Target, a bacterial VOC family protein (possibly a single domain of it): MGAPVEWFDIMGKDGEQLKKFYSSLFGWKINSDNPMNYGVTDTDSGRGIGGGIATDEQGQPSVTIYITVKDINAKLKEIKTSGGSVLIERTVIPEMVTFAIFSDPDGNKIGLVEETECHDG

Starting antibody Fv: VH: QVQLVQSGSELKKPGASVKVSCKASGYIFTYIIINWVRQAPGQGLEWMGWISFQNSKLTYAQGFTGRFVFSLDTSVSTAYLQISSLKAEDTAVYYCAREIFLPFLAYYTNRGFNVWGQGTTVTVSS VL: DIQMTQSPSTLSASVGDRVTITCRASQSVFSYLAWYQQKPGKAPKLLIYKASRLQSGVPSRFSGSGSGTEFTLTISSLQPDDFATYYCQQYWEVPYTFGQGTKLEIK

Predicted structure:
Amino acid sequence: MGAPVEWFDIMGKDGEQLKKFYSSLFGWKINSDNPMNYGVTDTDSGRGIGGGIATDEQGQPSVTIYITVKDINAKLKEIKTSGGSVLIERTVIPEMVTFAIFSDPDGNKIGLVEETECHDG
Amino acid sequence: QVQLVQSGSELKKPGASVKVSCKASGYIFTYIIINWVRQAPGQGLEWMGWISFQNSKLTYAQGFTGRFVFSLDTSVSTAYLQISSLKAEDTAVYYCAREIFLPFLAYYTNRGFNVWGQGTTVTVSS
Amino acid sequence: DIQMTQSPSTLSASVGDRVTITCRASQSVFSYLAWYQQKPGKAPKLLIYKASRLQSGVPSRFSGSGSGTEFTLTISSLQPDDFATYYCQQYWEVPYTFGQGTKLEIK
């Protein structure tokens, strides 16, 4: 079965300009009331996914998606044999999230998030 | 398991100061935000603001921008609320509550206030 | 500031009843809405986050629904342990704000 995409990041050299761009053109409500000024949006459609918009400290533009999988280490092995590479190994943030970052064969940076037992509790 | 343990109740006179502590125990992340919440006797919950363990950035709600000061001692995983020039209307229970905010994973970590301290009652009377 | 209005302010019910508490935001908070339970002399306890997600360890008789400006907390079959005060809270933008509370009492 297919693994879902549940989050995206839009990063660039001027995150404030990007926030204005997307909010004015697509009606996204973006909230940055957090310690790192990271713009959070639910895209305000009632469907689809939400994401983040922020400044990349190195000034590199990128769009990243986050794919939810059952077993990150197994997937990273498959990725490596399929021409991808690991940028950030499986990282556990206890009680919150487990994630990794990989590069596809063309160099796109893509996130993985490990599925938790999801029956709302 | 994360817990927030607050300092004990305080009885103060008007004009005095009080410092409430909130010690986090268990697994501690850099991305912890401590929110302070006030509950006056018989009243509802009132958000006072937050302070971030990651970079000490803070925000006060408008009614709390004067006599109320948030601070941290990260070496002992403790947040503080100091109230100066105490008034009778400062009588309340003061709670600390944990929030996690990890920017690029905010969807997965932003879960409201999932851990609360037991509360510290501050009573101001002459 | 986003105002959160709960109704009813007080609700009387019997064990076994299905009860619903509503919460209205003065402007959209999308799904960034939490529900808390508070018993006298105790700290609030998180029940629901992101409008409909059940916090770990909370009984499945609790459920949340809604998005935007209208939200509900439902208890499908009231138990003795559920008599308490309930608060909704938006955490979309600062200042975070709570509803005024709903006291659930034994009928």

The site combined strand residues, including W7, D9, V40, Y66, M96, V97, F99 and V113, with loop residues, including D33 to M36, Y38 and D42. In the starting design, CDR-H3 lay against the strands and Y38, CDR-H1 and CDR-H2 met P35 and M36, and the light chain reached a polar edge around K29, D33 and D42. Antibody residues carry the prefix H: or L: and are numbered sequentially along each chain, while target residues have no prefix. All structures and outcomes here came from computer models, with no experimental testing. Each design was compared with the parent sequence, meaning the best one up to that point.

The substitution I to Y at position H:33 was predicted to diminish binding sharply. The isoleucine had packed against P35, whereas the tyrosine design could not be placed reliably on the target. A rigid ring may have fitted poorly beside the proline, but there were no dependable contacts to check this against.

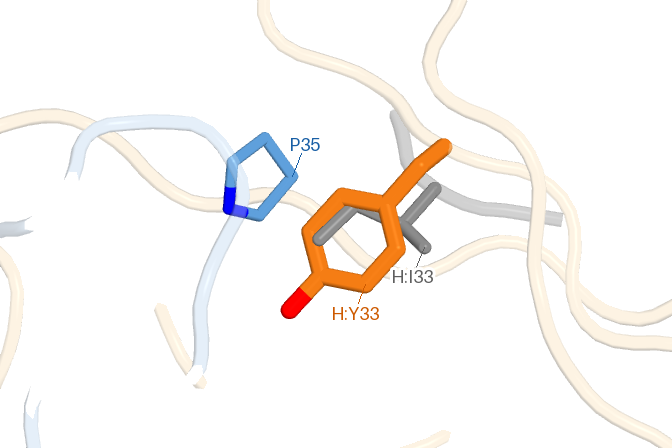
I to Y at H:33 beside P35, with the old side chain in gray, the new one in orange and the target in blue. In every panel, a dashed line is a polar contact in that particular model; only those that persist from model to model count as bonds in the text.

Changing L to R at position H:105 was expected to hurt. The leucine had rested on Y66, V97 and F99, while the arginine only grazed D9 and Y66. H:R98 gained a salt bridge to E95, but packing on I93, M36 and V97 was lost elsewhere. A charged side chain probably made a poor partner for this hydrophobic patch.

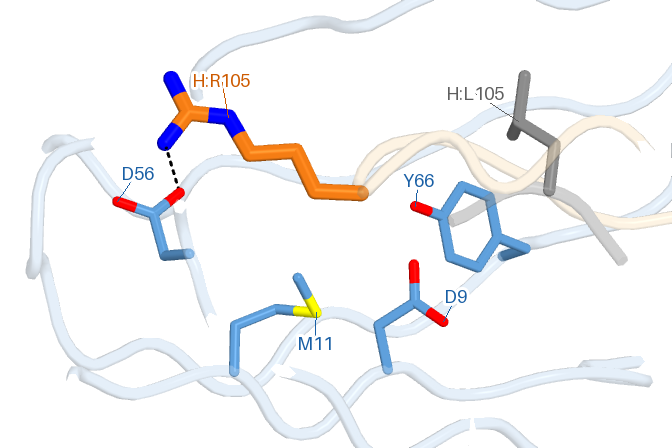
L to R at H:105 with D9, M11, D56 and Y66, the old binder overlaid on the new pose.

A design with F to S at position H:104 was superior by the score and became the parent sequence. The phenylalanine had packed on Y66 and F99. The serine instead hydrogen-bonded to D9, and its backbone took over the bond to Y38 from H:P103, while H:Y108 gained packing on W7. A small hydroxyl group suits an aspartate, and satisfying D9 apparently outweighed the lost aromatic contact.

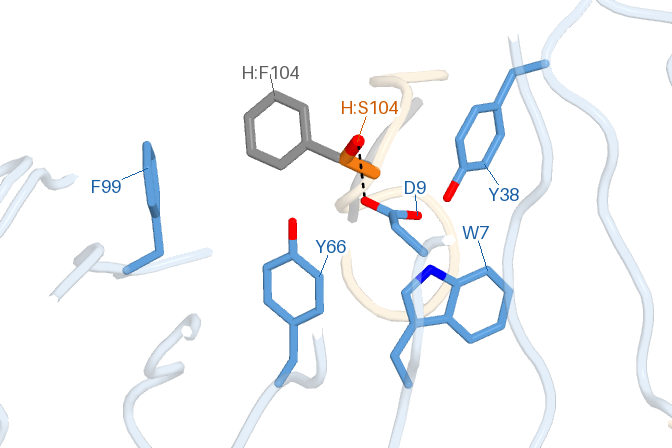
F to S at H:104 among W7, D9, Y38, Y66 and F99.

With I to W at position H:33, predicted binding diminished. The tryptophan kept the isoleucine's contact with P35 and added N34, so touching more of the loop was not enough. Both aromatic replacements had fared poorly, suggesting a preference for a compact aliphatic residue. Size alone was not the explanation, since the larger tryptophan cost less than tyrosine.

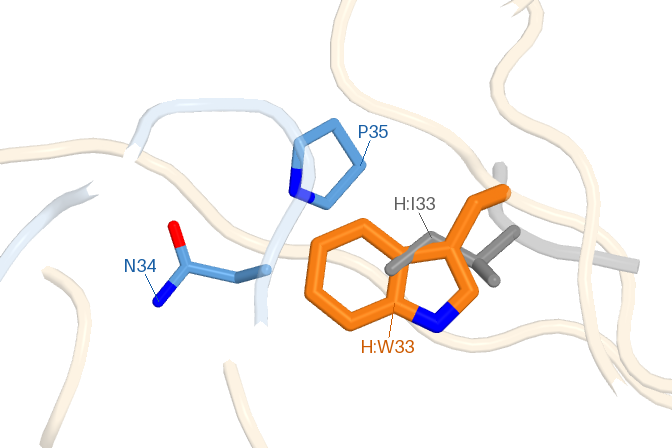
I to W at H:33 next to N34 and P35.

Combining Y to N at position H:27, W to N at position H:50 and F to K at position L:30 gave a design far inferior by the score. The original rings had packed on P94, on N34 and P35, and on K29, D42 and S45, respectively. With polar side chains in their place, the model found no trustworthy binding arrangement. Removing so much aromatic surface was a plausible cause, though no single substitution could be blamed.

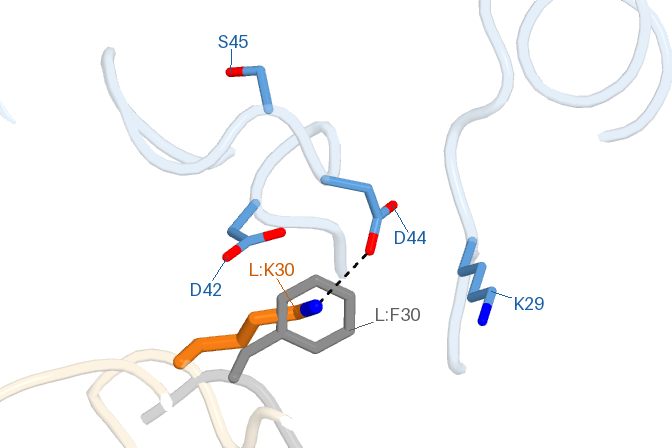
F to K at L:30 with K29, D42, D44 and S45.

Replacing E with W at position H:99 left predicted binding about the same. The glutamate had made no consistent contact with the target. The tryptophan reached N34, and L:Y96 gained a hydrogen bond to the backbone of D33. These additions along an already contacted loop brought no evident benefit, and the parent sequence stayed.

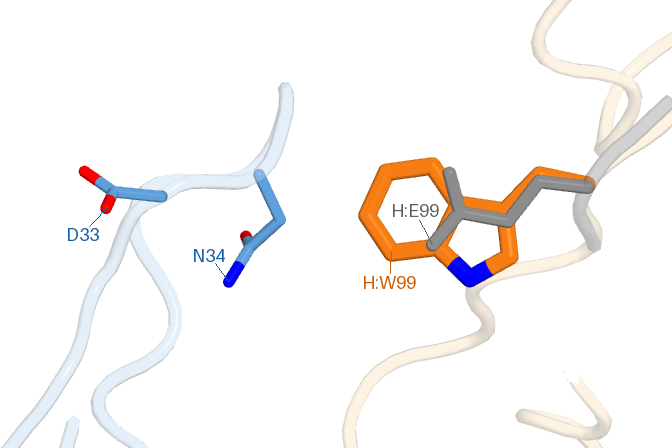
E to W at H:99 near D33 and N34.

On its own, Y to F at position H:108 was expected neither to help nor to hurt, and it was not retained. The tyrosine had packed on W7, V97 and V113, and the phenylalanine kept those partners while adding E6 and Y66. The hydroxyl therefore seemed dispensable on this largely nonpolar surface.

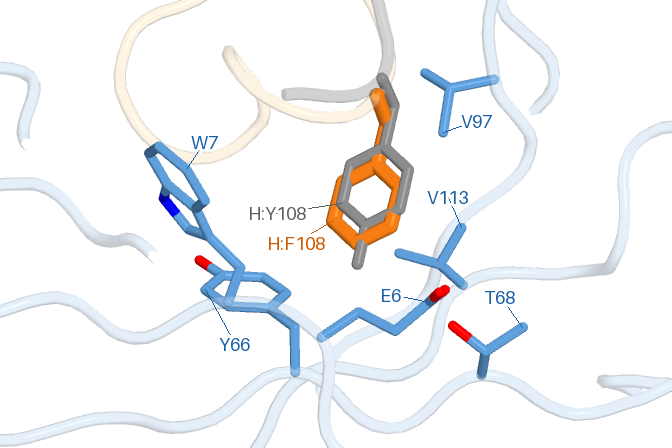
Y to F at H:108 surrounded by E6, W7, Y66, T68, V97 and V113.

The design carrying Y to W at position L:32 was level with the parent sequence by the score. Where the tyrosine had only brushed W7 and V40, the tryptophan packed on V40 and hydrogen-bonded to D42, as did the neighboring L:S31. An indole can donate a hydrogen bond to a carboxylate, but such bonds may gain little when they replace bonds to water. The tyrosine stayed.

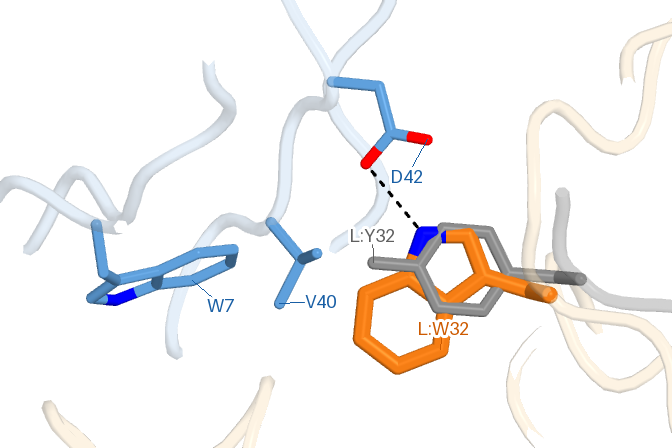
Y to W at L:32 with W7, V40 and D42.

Together, Q to V at position H:54, N to Y at position H:55 and Y to W at position H:107 were expected to hurt badly. The valine gave up the glutamine's faint contact with M36. At H:55, packing on P35 and M36 replaced a hydrogen bond to the P35 backbone, while H:107 stayed against W7. H:Y108 gained contact with E6 and a hydrogen bond to T68. Losing the asparagine's bond may have mattered, but its effect was not isolated.

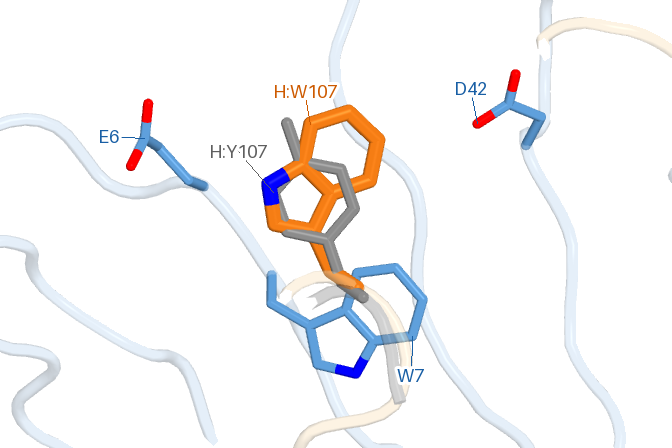
Y to W at H:107 near E6, W7 and D42.

Substituting S to D at position L:56 made no appreciable difference to predicted binding. Neither residue held a lasting contact with the target, so the added charge presumably had nothing to act on. It was not carried forward.

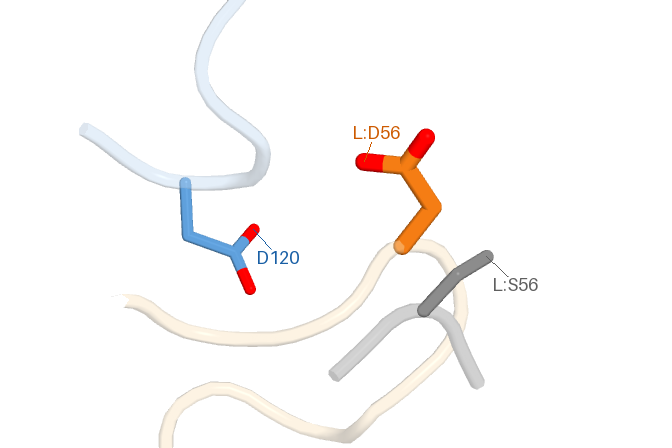
S to D at L:56 with D120.

The substitution L to I at position H:102 was predicted to boost binding, and this design became the parent sequence. Both side chains made only glancing contact with I93, so the contacts did not explain the gain. Isoleucine branches closer to the backbone and might have steadied CDR-H3, though that remained conjecture.

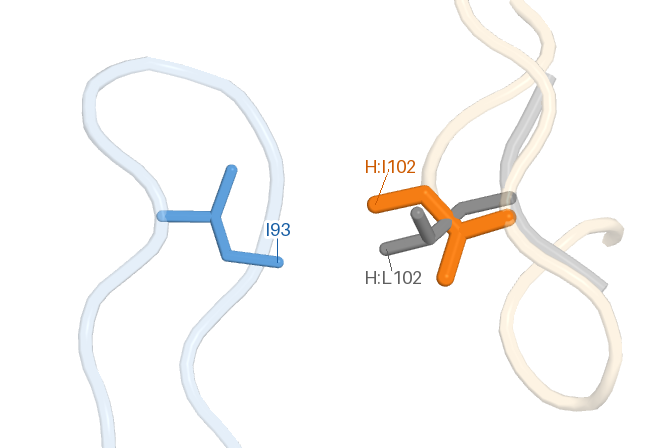
L to I at H:102 beside I93.

For Q to H at position L:55, the score was essentially unchanged. Neither side chain engaged the target consistently, and L:F30 lost its packing on K29 without evident cost. The glutamine was kept.

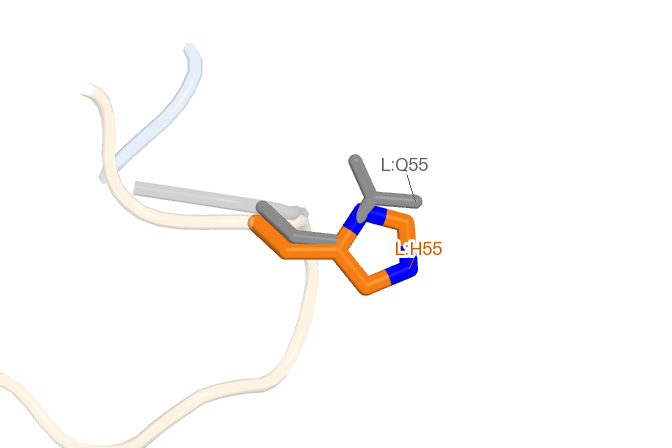
Q to H at L:55, with no target residue near enough to draw.

A change of Y to R at position H:27 was expected to be roughly neutral. The tyrosine's packing on P94 disappeared, the arginine found no stable partner, and H:F29 came away from I93. The parent sequence stood, but these CDR-H1 contacts appeared to contribute little.

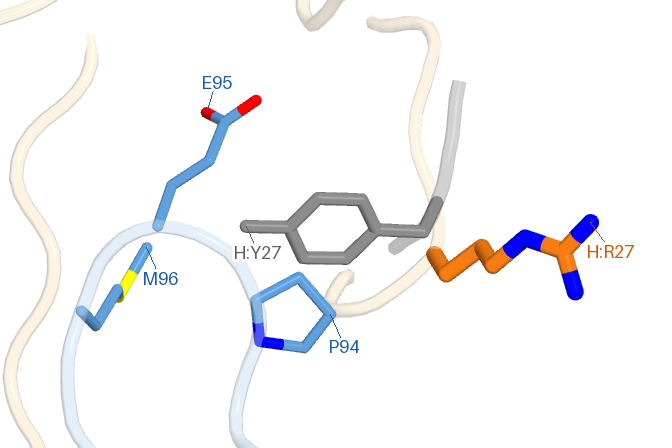
Y to R at H:27 near P94, E95 and M96.

Shortening L to A at position L:54 also left predicted binding much as it was, and was not adopted. The leucine had just skimmed D120 and G121 at the target's C-terminus, which the alanine no longer did. The backbone hydrogen bond from H:S104 to Y38 was lost too, suggesting that neither interaction was essential.

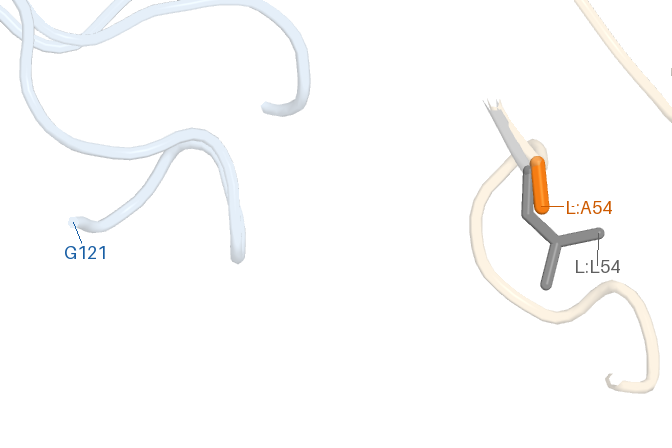
L to A at L:54 with G121.

A design with F to Y at position H:101, Y to K at position H:107 and R to A at position H:111 was predicted to diminish binding greatly. The new tyrosine stayed on N34 and Y38 and hydrogen-bonded to N34, but left V40. The lysine still lay against E6 and W7. The alanine lost the arginine's hydrogen bonds to the E95 and M96 backbone, along with most of its packing on M96. Elsewhere, new contacts with Y38 and N31 came with lost packing on W7 and V97. Removing the arginine or the ring beside W7 could have been costly, but the effects could not be separated.

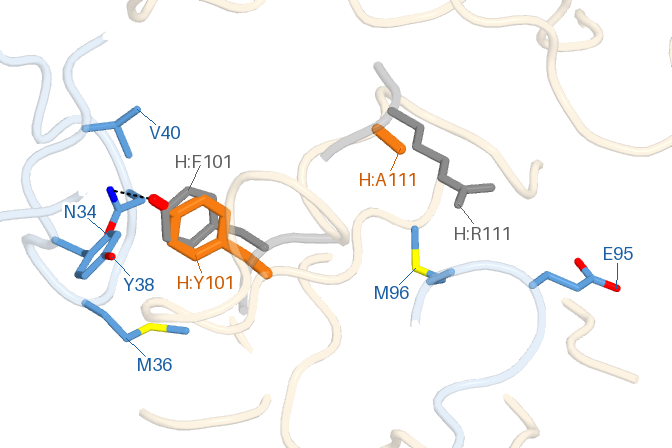
F to Y at H:101 and R to A at H:111, with N34, M36, Y38, V40, E95 and M96.

Introducing L to D at position H:105 made the design much inferior by the score. The leucine had packed on F99, whereas the aspartate scarcely reached V97, and the antibody shifted on the target. An H:R98 salt bridge to E95 and some new packing appeared, but H:F108's predecessor H:Y108 left V113 and H:T109 left V97. Since both positive and negative replacements had hurt, the likeliest inference was that H:105 needed a hydrophobic side chain.

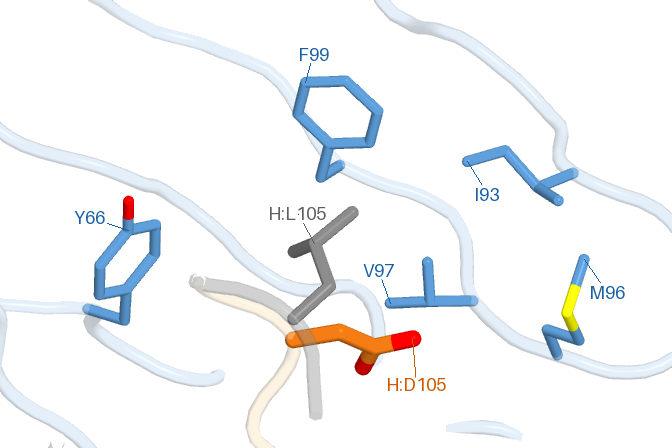
L to D at H:105 among Y66, I93, M96, V97 and F99.

The combination of A to S at position H:106, Y to F at position H:108 and T to V at position H:109 was expected to help, and became the parent sequence. The serine lightly touched W7, Y38 and V40, where the alanine had no regular contact. The phenylalanine kept W7 and V113 and traded V97 for E6 and Y66. The valine packed on M96 and V97 as the threonine had, with a methyl replacing the hydroxyl, which plausibly suited those nonpolar partners. Elsewhere, contacts with Y66 and D44 formed, while packing on I93 and V40 and the backbone bond to Y38 were lost. Y to F alone had been neutral in an earlier parent sequence, but the gain could not be assigned to any one substitution.

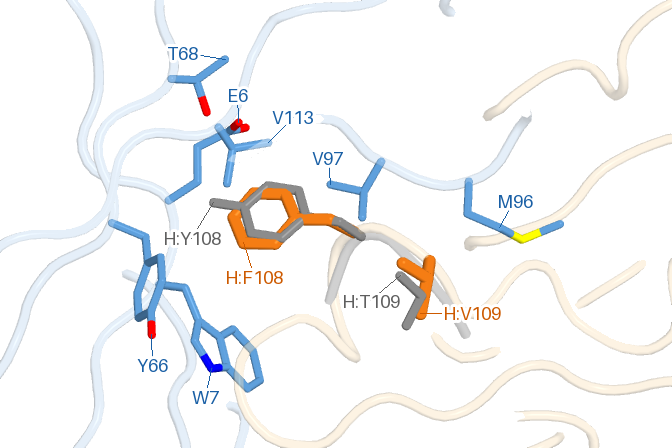
Y to F at H:108 and T to V at H:109, with E6, W7, Y66, T68, M96, V97 and V113.

That design was the best overall. It had a confidently modelled interface and was far superior to the start by the score, differing only by H:I102, H:S104, H:S106, H:F108 and H:V109, all in CDR-H3.

Final sequence: VH: QVQLVQSGSELKKPGASVKVSCKASGYIFTYIIINWVRQAPGQGLEWMGWISFQNSKLTYAQGFTGRFVFSLDTSVSTAYLQISSLKAEDTAVYYCAREIFIPSLSYFVNRGFNVWGQGTTVTVSS VL: DIQMTQSPSTLSASVGDRVTITCRASQSVFSYLAWYQQKPGKAPKLLIYKASRLQSGVPSRFSGSGSGTEFTLTISSLQPDDFATYYCQQYWEVPYTFGQGTKLEIK

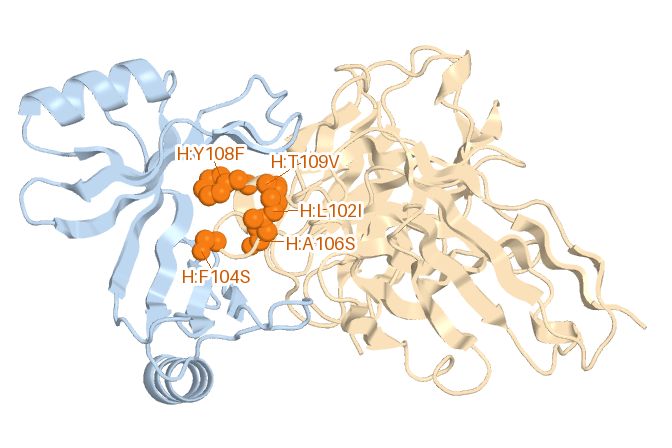
The final complex, with the target in pale blue, the binder in pale orange and the changed side chains as orange spheres.

For this target, the predictions favored an interface carried by CDR-H3, with a small polar serine at H:104 to meet D9, a hydrophobic leucine at H:105 against Y66 and F99, and isoleucine over leucine at H:102. Either tyrosine or phenylalanine served at H:108 against W7 and V113, and H:S106 and H:V109 were favored as a set with H:F108. On the P35 loop, the models preferred compact isoleucine at H:33. They also supported keeping the rings at H:50, H:101, H:107 and L:30 and the backbone-bonding H:N55 and H:R111, although these were only changed in groups. The clearest things to avoid were charge at H:105 and aromatic side chains at H:33, while substitutions at H:27, H:99, L:32 and L:54 to L:56 offered no predicted gain.